A tryptophan on a strand was the most distinctive residue of the site on the target, the antitoxin HicB from Actinomycetes. The site combined strands, a largely hydrophobic helix face and polar loops. All structures and binding changes described here were computed predictions, not experimental observations.

Target sequence: MKTYTAIASPDEGRWWFIRIPGLGNNPDEGLPTQARRLTDVEPMARDLIAVYLDVPEDSFNVEVKIELPTSVSAHLQHADELRRRAAQAQTEAAAEYRAAARELKANGLTVRDIGKVLDVSHQRAQQLVHSA

Starting 70-residue minibinder: MSEKEEKAYHSLKYLKKKNTKIYRGLKESYDDGTLESKDNSKINRFAIVFHQKYGVTREEFVEVVKEVMQ

Modelled complex:
């Protein structure tokens, strides 16, 4: 069963512009249509493919892909990078707390006092000292 | 009607019979009087598709749509 891709992008006038690559006189551009709501993209694309190819509307699959403006995609990519760097920094900080806790333990401090020194809960201090 | 227009007509009649999103979009523009507007991107895009499939001009497409909506 063949799968067609319907590529939806924001357009003027609160439209979603839809193109279906591989069809029409210019397959790279594809057949054009539009829909008001993102949820209407798949059924609009399905109707168009069925009429263009003269095939039943249930004889193929439609996959919807969202194509965002480059500036929007760049913002999203930068946000994802910042989140990744923050997660890495948190992982590194946890490793430093673990090293500190184990050094204090080796110097004879109790887990209770280690928690106070490191400003973490007693349970967290126990995890830092005993877990790998 | 030309042979090209006859084929487009039968295609549109089928879309009407099935109450498709395409038909409803065309009906909306027919009812609100914007079918002929060259700024109507919805109609322009449908006309591109019908031109590619049947060879009808935008003007021929609009006239066939009117015939279907009567």
């Amino acid at each position: 069963m063949k799968t067609y891709t319907a590529i939806a992008s924001p357009d003027e006038g609160r439209w979603w512009f839809i193109r279906i690559p591989g069809l029409g006189n210019n397959p790279d551009e594809g057949l054009p249509t539009q829909a008001r709501r993102l949820t209407d993209v798949e059924p609009m694309a399905r109707d168009l493919i069925a009429v263009y190819l003269d095939v039943p509307e249930d004889s193929f699959n439609v996959e919807v892909k969202i194509e965002l403006p480059t500036s929007v995609s760049a913002h999203l990519q930068h946000a994802d990078e910042l989140r990744r760097r923050a997660a890495q920094a948190q992982t590194e900080a946890a490793a430093e707390y673990r090293a500190a806790a184990r050094e204090l333990k080796a110097n004879g401090l109790t887990v209770r006092d280690i928690g106070k020194v490191l400003d973490v809960s007693h349970q967290r201090a126990q995890q830092l000292v005993h877990s790998a | 009607m030309s042979e090209k227009e006859e084929k487009a007509y039968h295609s549109l009649k089928y879309l009407k019979k099935k109450n498709t999103k395409i038909y409803r979009g065309l009906k909306e523009s027919y009812d609100d009087g914007t079918l002929e507007s060259k700024d109507n991107s919805k109609i322009n895009r449908f006309a591109i598709v019908f031109h590619q499939k049947y060879g009808v001009t935008r003007e021929e497409f609009v006239e066939v749509v009117k015939e279907v909506m009567q």

Each candidate carried binder substitutions made on the best design so far and was compared with it. Substitutions were carried forward only where stated.

## Candidate 1: Ile22Glu

With Ile22Glu, the binder was expected to bind far less tightly. In binder helix 2, Ile22 had rested against target Asp47 and Leu48. The variant could not be placed reliably, plausibly because glutamate replaced hydrophobic contact with a negative charge beside an aspartate.

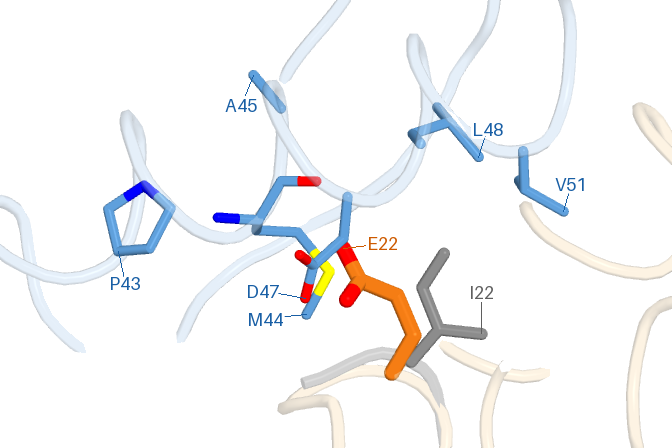
Ile22Glu overlaid on the earlier pose, with the old side chain gray, the new one orange and target residues, including Asp47 and Leu48, blue. In every panel, a dashed line is a polar contact in that particular model; a bond that most other predictions lack is treated as absent in the text.

## Candidate 2: Thr20Glu

When Thr20Glu was tried, modelled binding dropped sharply. Thr20, in the binder loop before helix 2, had also touched target Asp47. No dependable complex emerged, and repulsion between the acidic side chains was a likely cause.

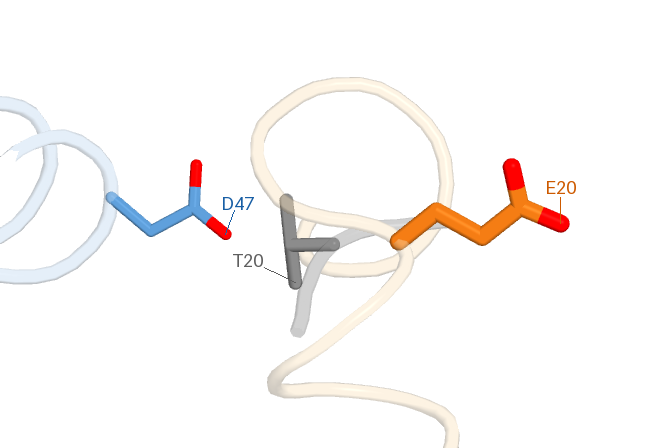
Thr20Glu overlaid on the earlier pose beside target Asp47.

## Candidate 3: Ser11Trp

Following Ser11Trp, the complex was predicted to be much less stable. Ser11 in binder helix 1 had only grazed target Val51. The variant's placement was uncertain, perhaps because the bulky indole lacked room.

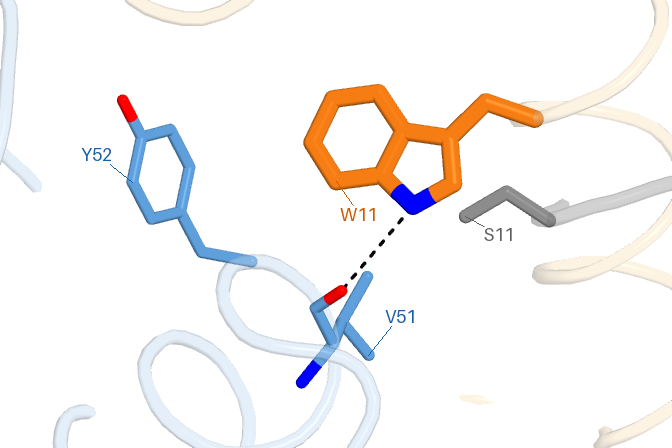
Ser11Trp with target Val51 and Tyr52.

## Candidate 4: Ile22Ala/Lys42Ser/Gln52Phe

The model estimated that Ile22Ala/Lys42Ser/Gln52Phe greatly diminished binding. Alanine shortened the side chain facing target Asp47 and Leu48. In binder helix 3, Lys42 had contacted target Gln34, and Gln52 had hydrogen-bonded to the backbone of target Asn25, which a phenylalanine side chain cannot do. No reliable structure resulted, and the effects could not be separated.

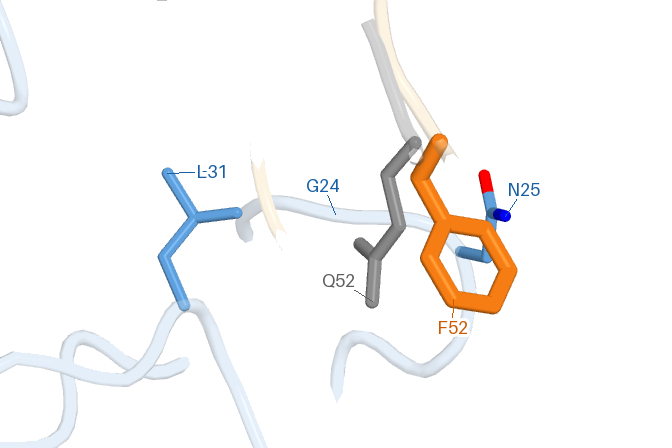
Gln52Phe overlaid on the earlier pose near target Gly24, Asn25 and Leu31.

## Candidate 5: Arg45His/Ile48Leu/Gln52Met

Under Arg45His/Ile48Leu/Gln52Met, predicted binding was far worse. In binder helix 3, Arg45 had formed a salt bridge with target Asp11, hydrogen-bonded to target Gln34 and lain across the neighbouring strand residues. Binder Ile48 had touched target Pro32, and binder Gln52 had bonded to target Asn25. The variant had no trustworthy pose, and no single substitution could be blamed.

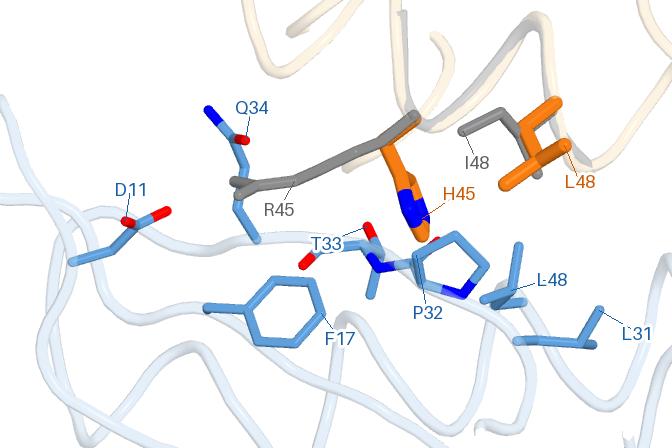
Arg45His and Ile48Leu overlaid on the earlier pose near target Asp11, Phe17, Pro32 and Gln34.

## Candidate 6: Lys21Pro

Lys21Pro gave a large predicted affinity gain and was carried forward. In binder helix 2, Lys21 had formed a salt bridge with target Asp40 but sat near the like charge of target Arg37. Proline kept the packing against target Pro43 and Met44 and replaced a backbone hydrogen bond to target Asp47 with packing. That aspartate gained hydrogen bonds from binder Thr20 and the binder Ile22 backbone, while binder Ser41 and Arg45 lost contacts with target Gln34. Relief of repulsion and a stiffer helix start probably outweighed the losses.

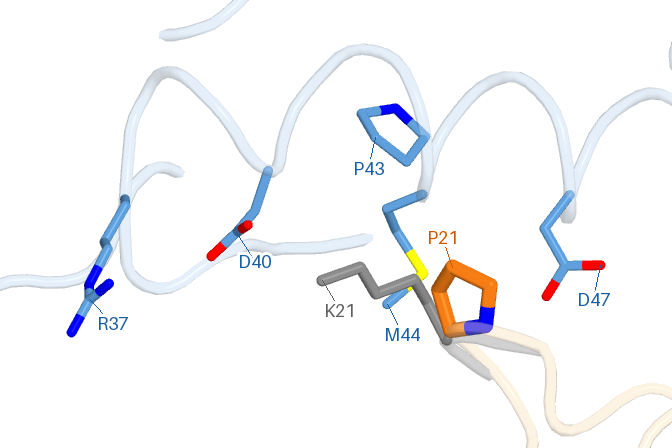
Lys21Pro with target Arg37, Asp40, Pro43, Met44 and Asp47.

## Candidate 7: Phe46Met

With Phe46Met, the binder was expected to bind about as tightly. This helix 3 position switched its contact from target Met44 to Leu48. Binder Ser41 and Arg45 regained contact with target Gln34, while binder Val49 left target Leu31. The changes apparently balanced, and phenylalanine was retained.

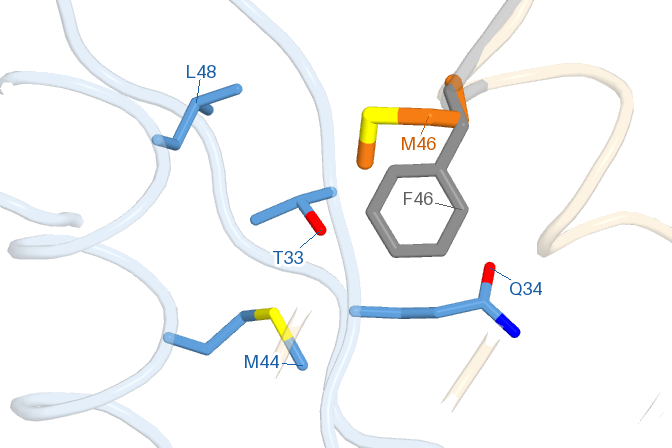
Phe46Met with target Gln34, Met44 and Leu48.

## Candidate 8: Phe46Leu/Gln52Met/Lys53Gln

When Phe46Leu/Gln52Met/Lys53Gln was tried, modelled binding fell steeply. Lys53 in binder helix 3 had paired with target Asp54, lain against target Tyr52 and hydrogen-bonded to its backbone. Glutamine removed the charge, while the other substitutions altered side chains facing target Met44 and Asn25. No credible complex was obtained, and any of the three could have contributed.

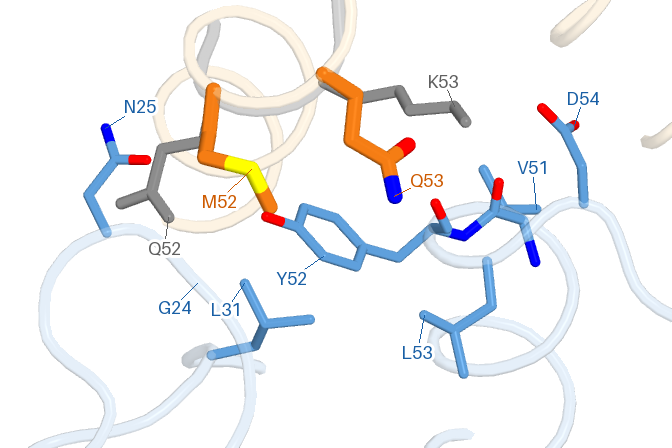
Lys53Gln and Gln52Met overlaid on the earlier pose near target Asn25, Tyr52 and Asp54.

## Candidate 9: Phe50Ile

Following Phe50Ile, the computed complex was far less stable. Phe50 in binder helix 3 had made only marginal contact with target Val51, so the contacts did not explain why the variant lacked a reliable pose.

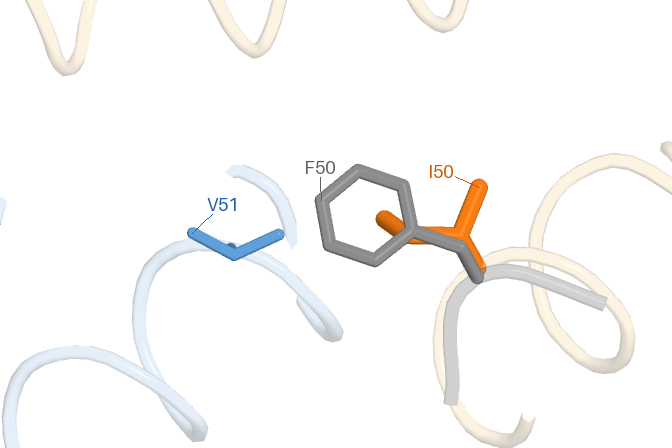
Phe50Ile with target Val51.

## Candidate 10: Ile48Trp

The model estimated that Ile48Trp severely weakened binding. Ile48 in binder helix 3 had rested on target Pro32. The variant's position was unresolved, and tryptophan may have been too large to fit there.

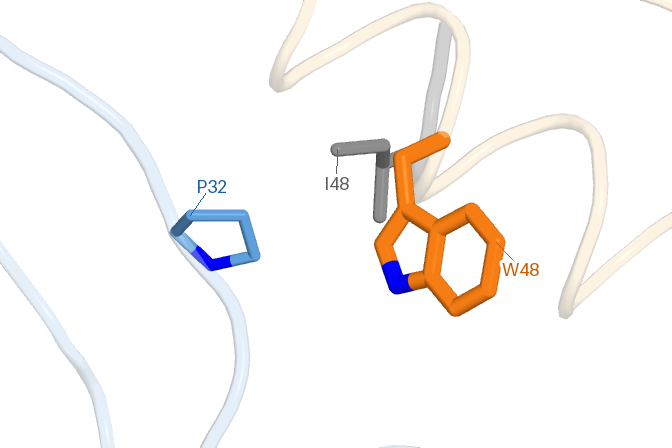
Ile48Trp overlaid on the earlier pose beside target Pro32.

## Candidate 11: Lys53His

Under Lys53His, predicted binding was much worse. No convincing pose was found. Shorter and mostly neutral, histidine probably could not reproduce lysine's salt bridge to target Asp54 or its bond to the target Tyr52 backbone.

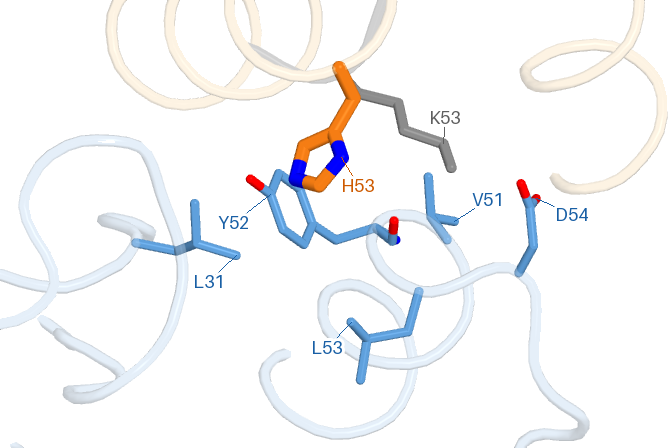
Lys53His overlaid on the earlier pose near target Tyr52 and Asp54.

## Candidate 12: Arg45Lys

Arg45Lys gave a large predicted affinity loss. Arginine had paired with target Asp11 while covering target Phe17, Pro32 and Thr33. Lysine kept the charge but yielded no dependable complex, suggesting that arginine's broad, flat end mattered.

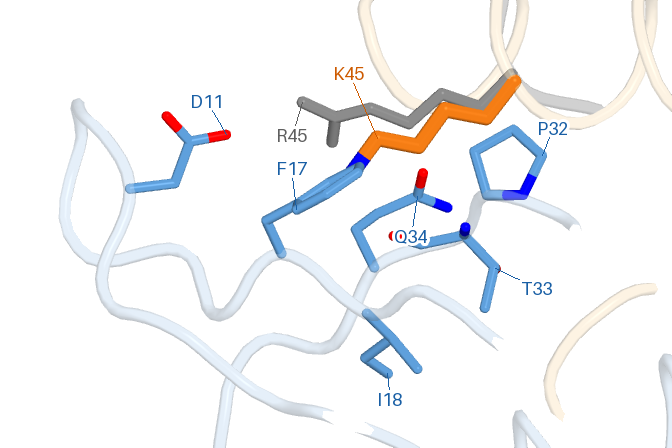
Arg45Lys overlaid on the earlier pose near target Asp11, Phe17, Pro32 and Thr33.

## Candidate 13: Ile22Val

With Ile22Val, the binder was expected to bind roughly as tightly. Valine preserved both the backbone hydrogen bond to target Asp47 and the packing against target Asp47 and Leu48. A smaller branched hydrophobic residue seemed sufficient, but isoleucine was retained.

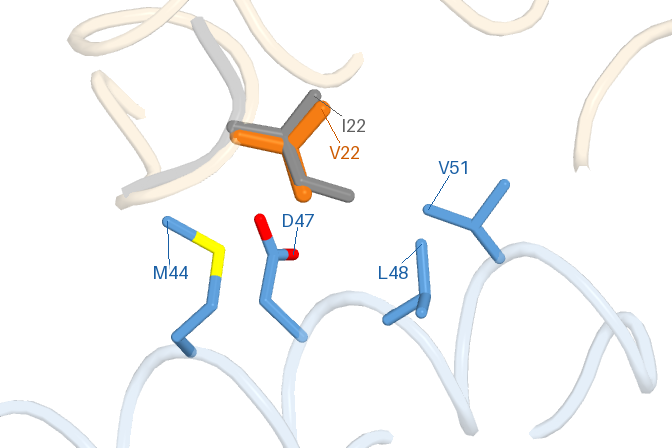
Ile22Val with target Asp47 and Leu48.

## Candidate 14: Phe50Val

When Phe50Val was tried, modelled binding dropped sharply. As with isoleucine, the pose was uncertain, and the original slight contact with target Val51 offered little explanation. The ring may instead have supported the binder's own fold.

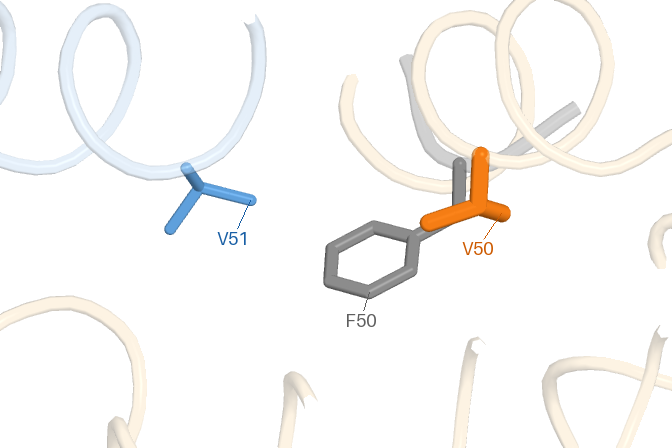
Phe50Val overlaid on the earlier pose beside target Val51.

## Candidate 15: Ser11Phe/Phe46Thr/Lys53Asn

Following Ser11Phe/Phe46Thr/Lys53Asn, the complex was predicted to be far less stable. The substitutions added bulk near target Val51, removed a ring facing target Met44 and eliminated the charge paired with target Asp54. Each was a plausible cause, but the variant could not be positioned with confidence and none was isolated.

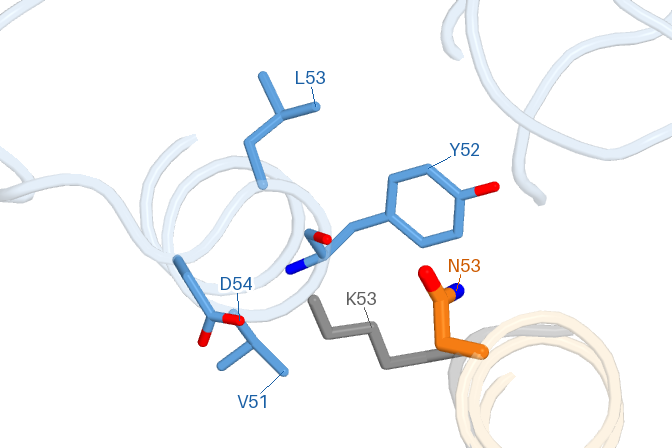
Lys53Asn overlaid on the earlier pose near target Tyr52 and Asp54.

## Candidate 16: Lys42Phe

The model estimated that Lys42Phe boosted binding, and it was carried forward. Lysine had contacted only target Gln34. Phenylalanine kept that contact, added a backbone hydrogen bond there and reached target Met44, whose nonpolar surface probably suited a ring. Binder Ser41 regained its hydrogen bond to target Gln34, binder Phe46 moved from target Met44 to Leu48 and Val51, and binder Ile48 left target Pro32.

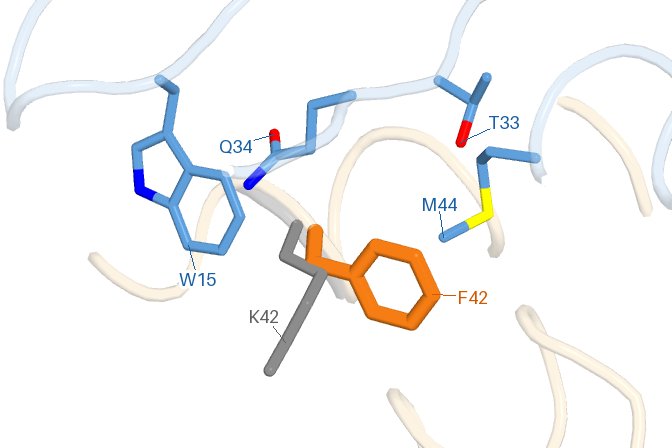
Lys42Phe with target Trp15, Gln34 and Met44.

## Candidate 17: Gln52Asn

Under Gln52Asn, predicted binding was essentially unaffected, and glutamine was retained. The shorter amide kept the bond to the target Asn25 backbone, added another to that residue and touched target Leu31, while binder Ile48 returned to target Pro32. The extra contacts brought no evident benefit.

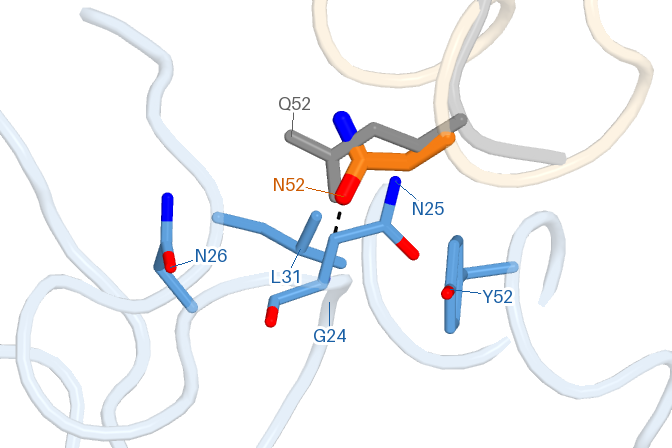
Gln52Asn with target Asn25 and Leu31.

## Candidate 18: Arg45Met

Arg45Met gave a large predicted affinity loss. Methionine lay against target Phe17, Pro32, Thr33 and Gln34 but lacked arginine's salt bridge to target Asp11 and hydrogen bond to target Gln34. Binder Val49 also left target Leu31, and binder Lys53 lost a bond to the target Val51 backbone. A flexible nonpolar chain apparently could not compensate.

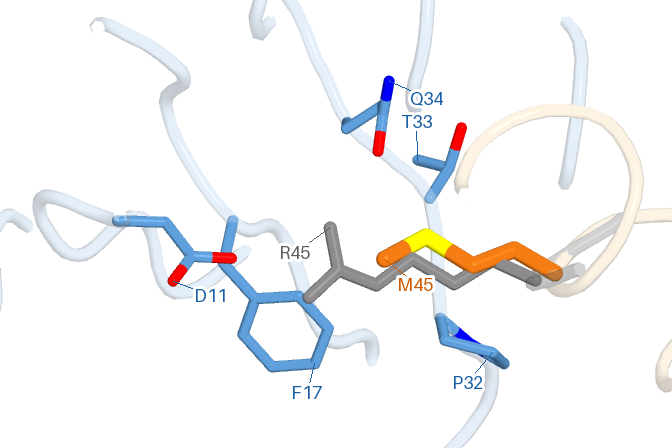
Arg45Met with target Asp11, Phe17, Pro32 and Gln34.

## Candidate 19: Tyr14Arg/Arg45Tyr/Phe46Met

With Tyr14Arg/Arg45Tyr/Phe46Met, the binder was expected to bind more tightly, and all three were kept. In binder helix 1, Tyr14 had only brushed target Glu57, whereas arginine formed a salt bridge with target Asp54. Binder Tyr45 gave up the bonds to target Asp11 and Gln34 but covered target Phe17, Pro32 and Gln34. Binder Met46 only grazed target Thr33 and Leu48, where phenylalanine had pressed against target Leu48 and Val51.

Binder Phe42 shifted its packing from target Gln34 to Trp15, and binder Lys53 lost its bond to the target Val51 backbone. The new salt bridge and a flat ring over the strands may have outweighed the losses, although no substitution could be credited alone.

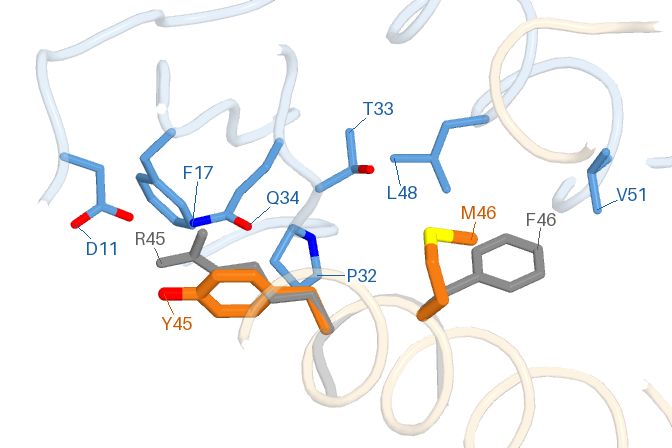
Arg45Tyr and Phe46Met with target Phe17, Pro32, Thr33, Gln34 and Leu48.

## The best design and the target's preferences

Candidate 19 was the best overall and was predicted to bind far better than the start, from which it differed by Tyr14Arg/Lys21Pro/Lys42Phe/Arg45Tyr/Phe46Met. Its interface was modelled with confidence.

Final sequence: MSEKEEKAYHSLKRLKKKNTPIYRGLKESYDDGTLESKDNSFINYMAIVFHQKYGVTREEFVEVVKEVMQ

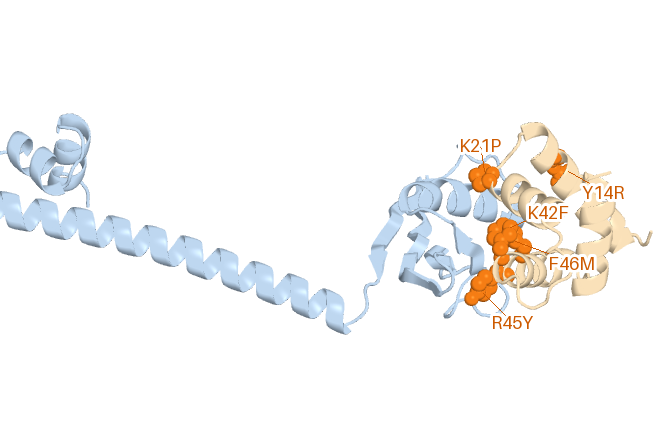
The final complex, with the target pale blue, the binder pale orange and side chains that differ from the start as orange spheres.

Along the target helix, the predictions favored binder Thr20, Pro21 and isoleucine or valine at 22, which together hydrogen-bonded to target Asp47 and covered the nearby nonpolar surface. Binder Leu15 and Val49 added hydrophobic contact with target Val51 and Leu48, respectively.

Over the strands, they favored binder Phe42 against target Trp15 and Met44, with binder Ser41 bonding to target Gln34. Binder position 45 appeared to need a flat group over target Phe17 and Pro32, either arginine or, with its accompanying substitutions, tyrosine. At the target loops, the favored designs offered an amide at binder position 52 to target Asn25 and positive charges to the acids: binder Arg14 and Lys53 for target Asp54, and binder Lys18 for target Glu57.

On the binder, the predictions disfavored glutamate at 20 or 22, tryptophan at 11 or 48, lysine or methionine at 45, branched aliphatic replacements for Phe50 and loss of the lysine at 53.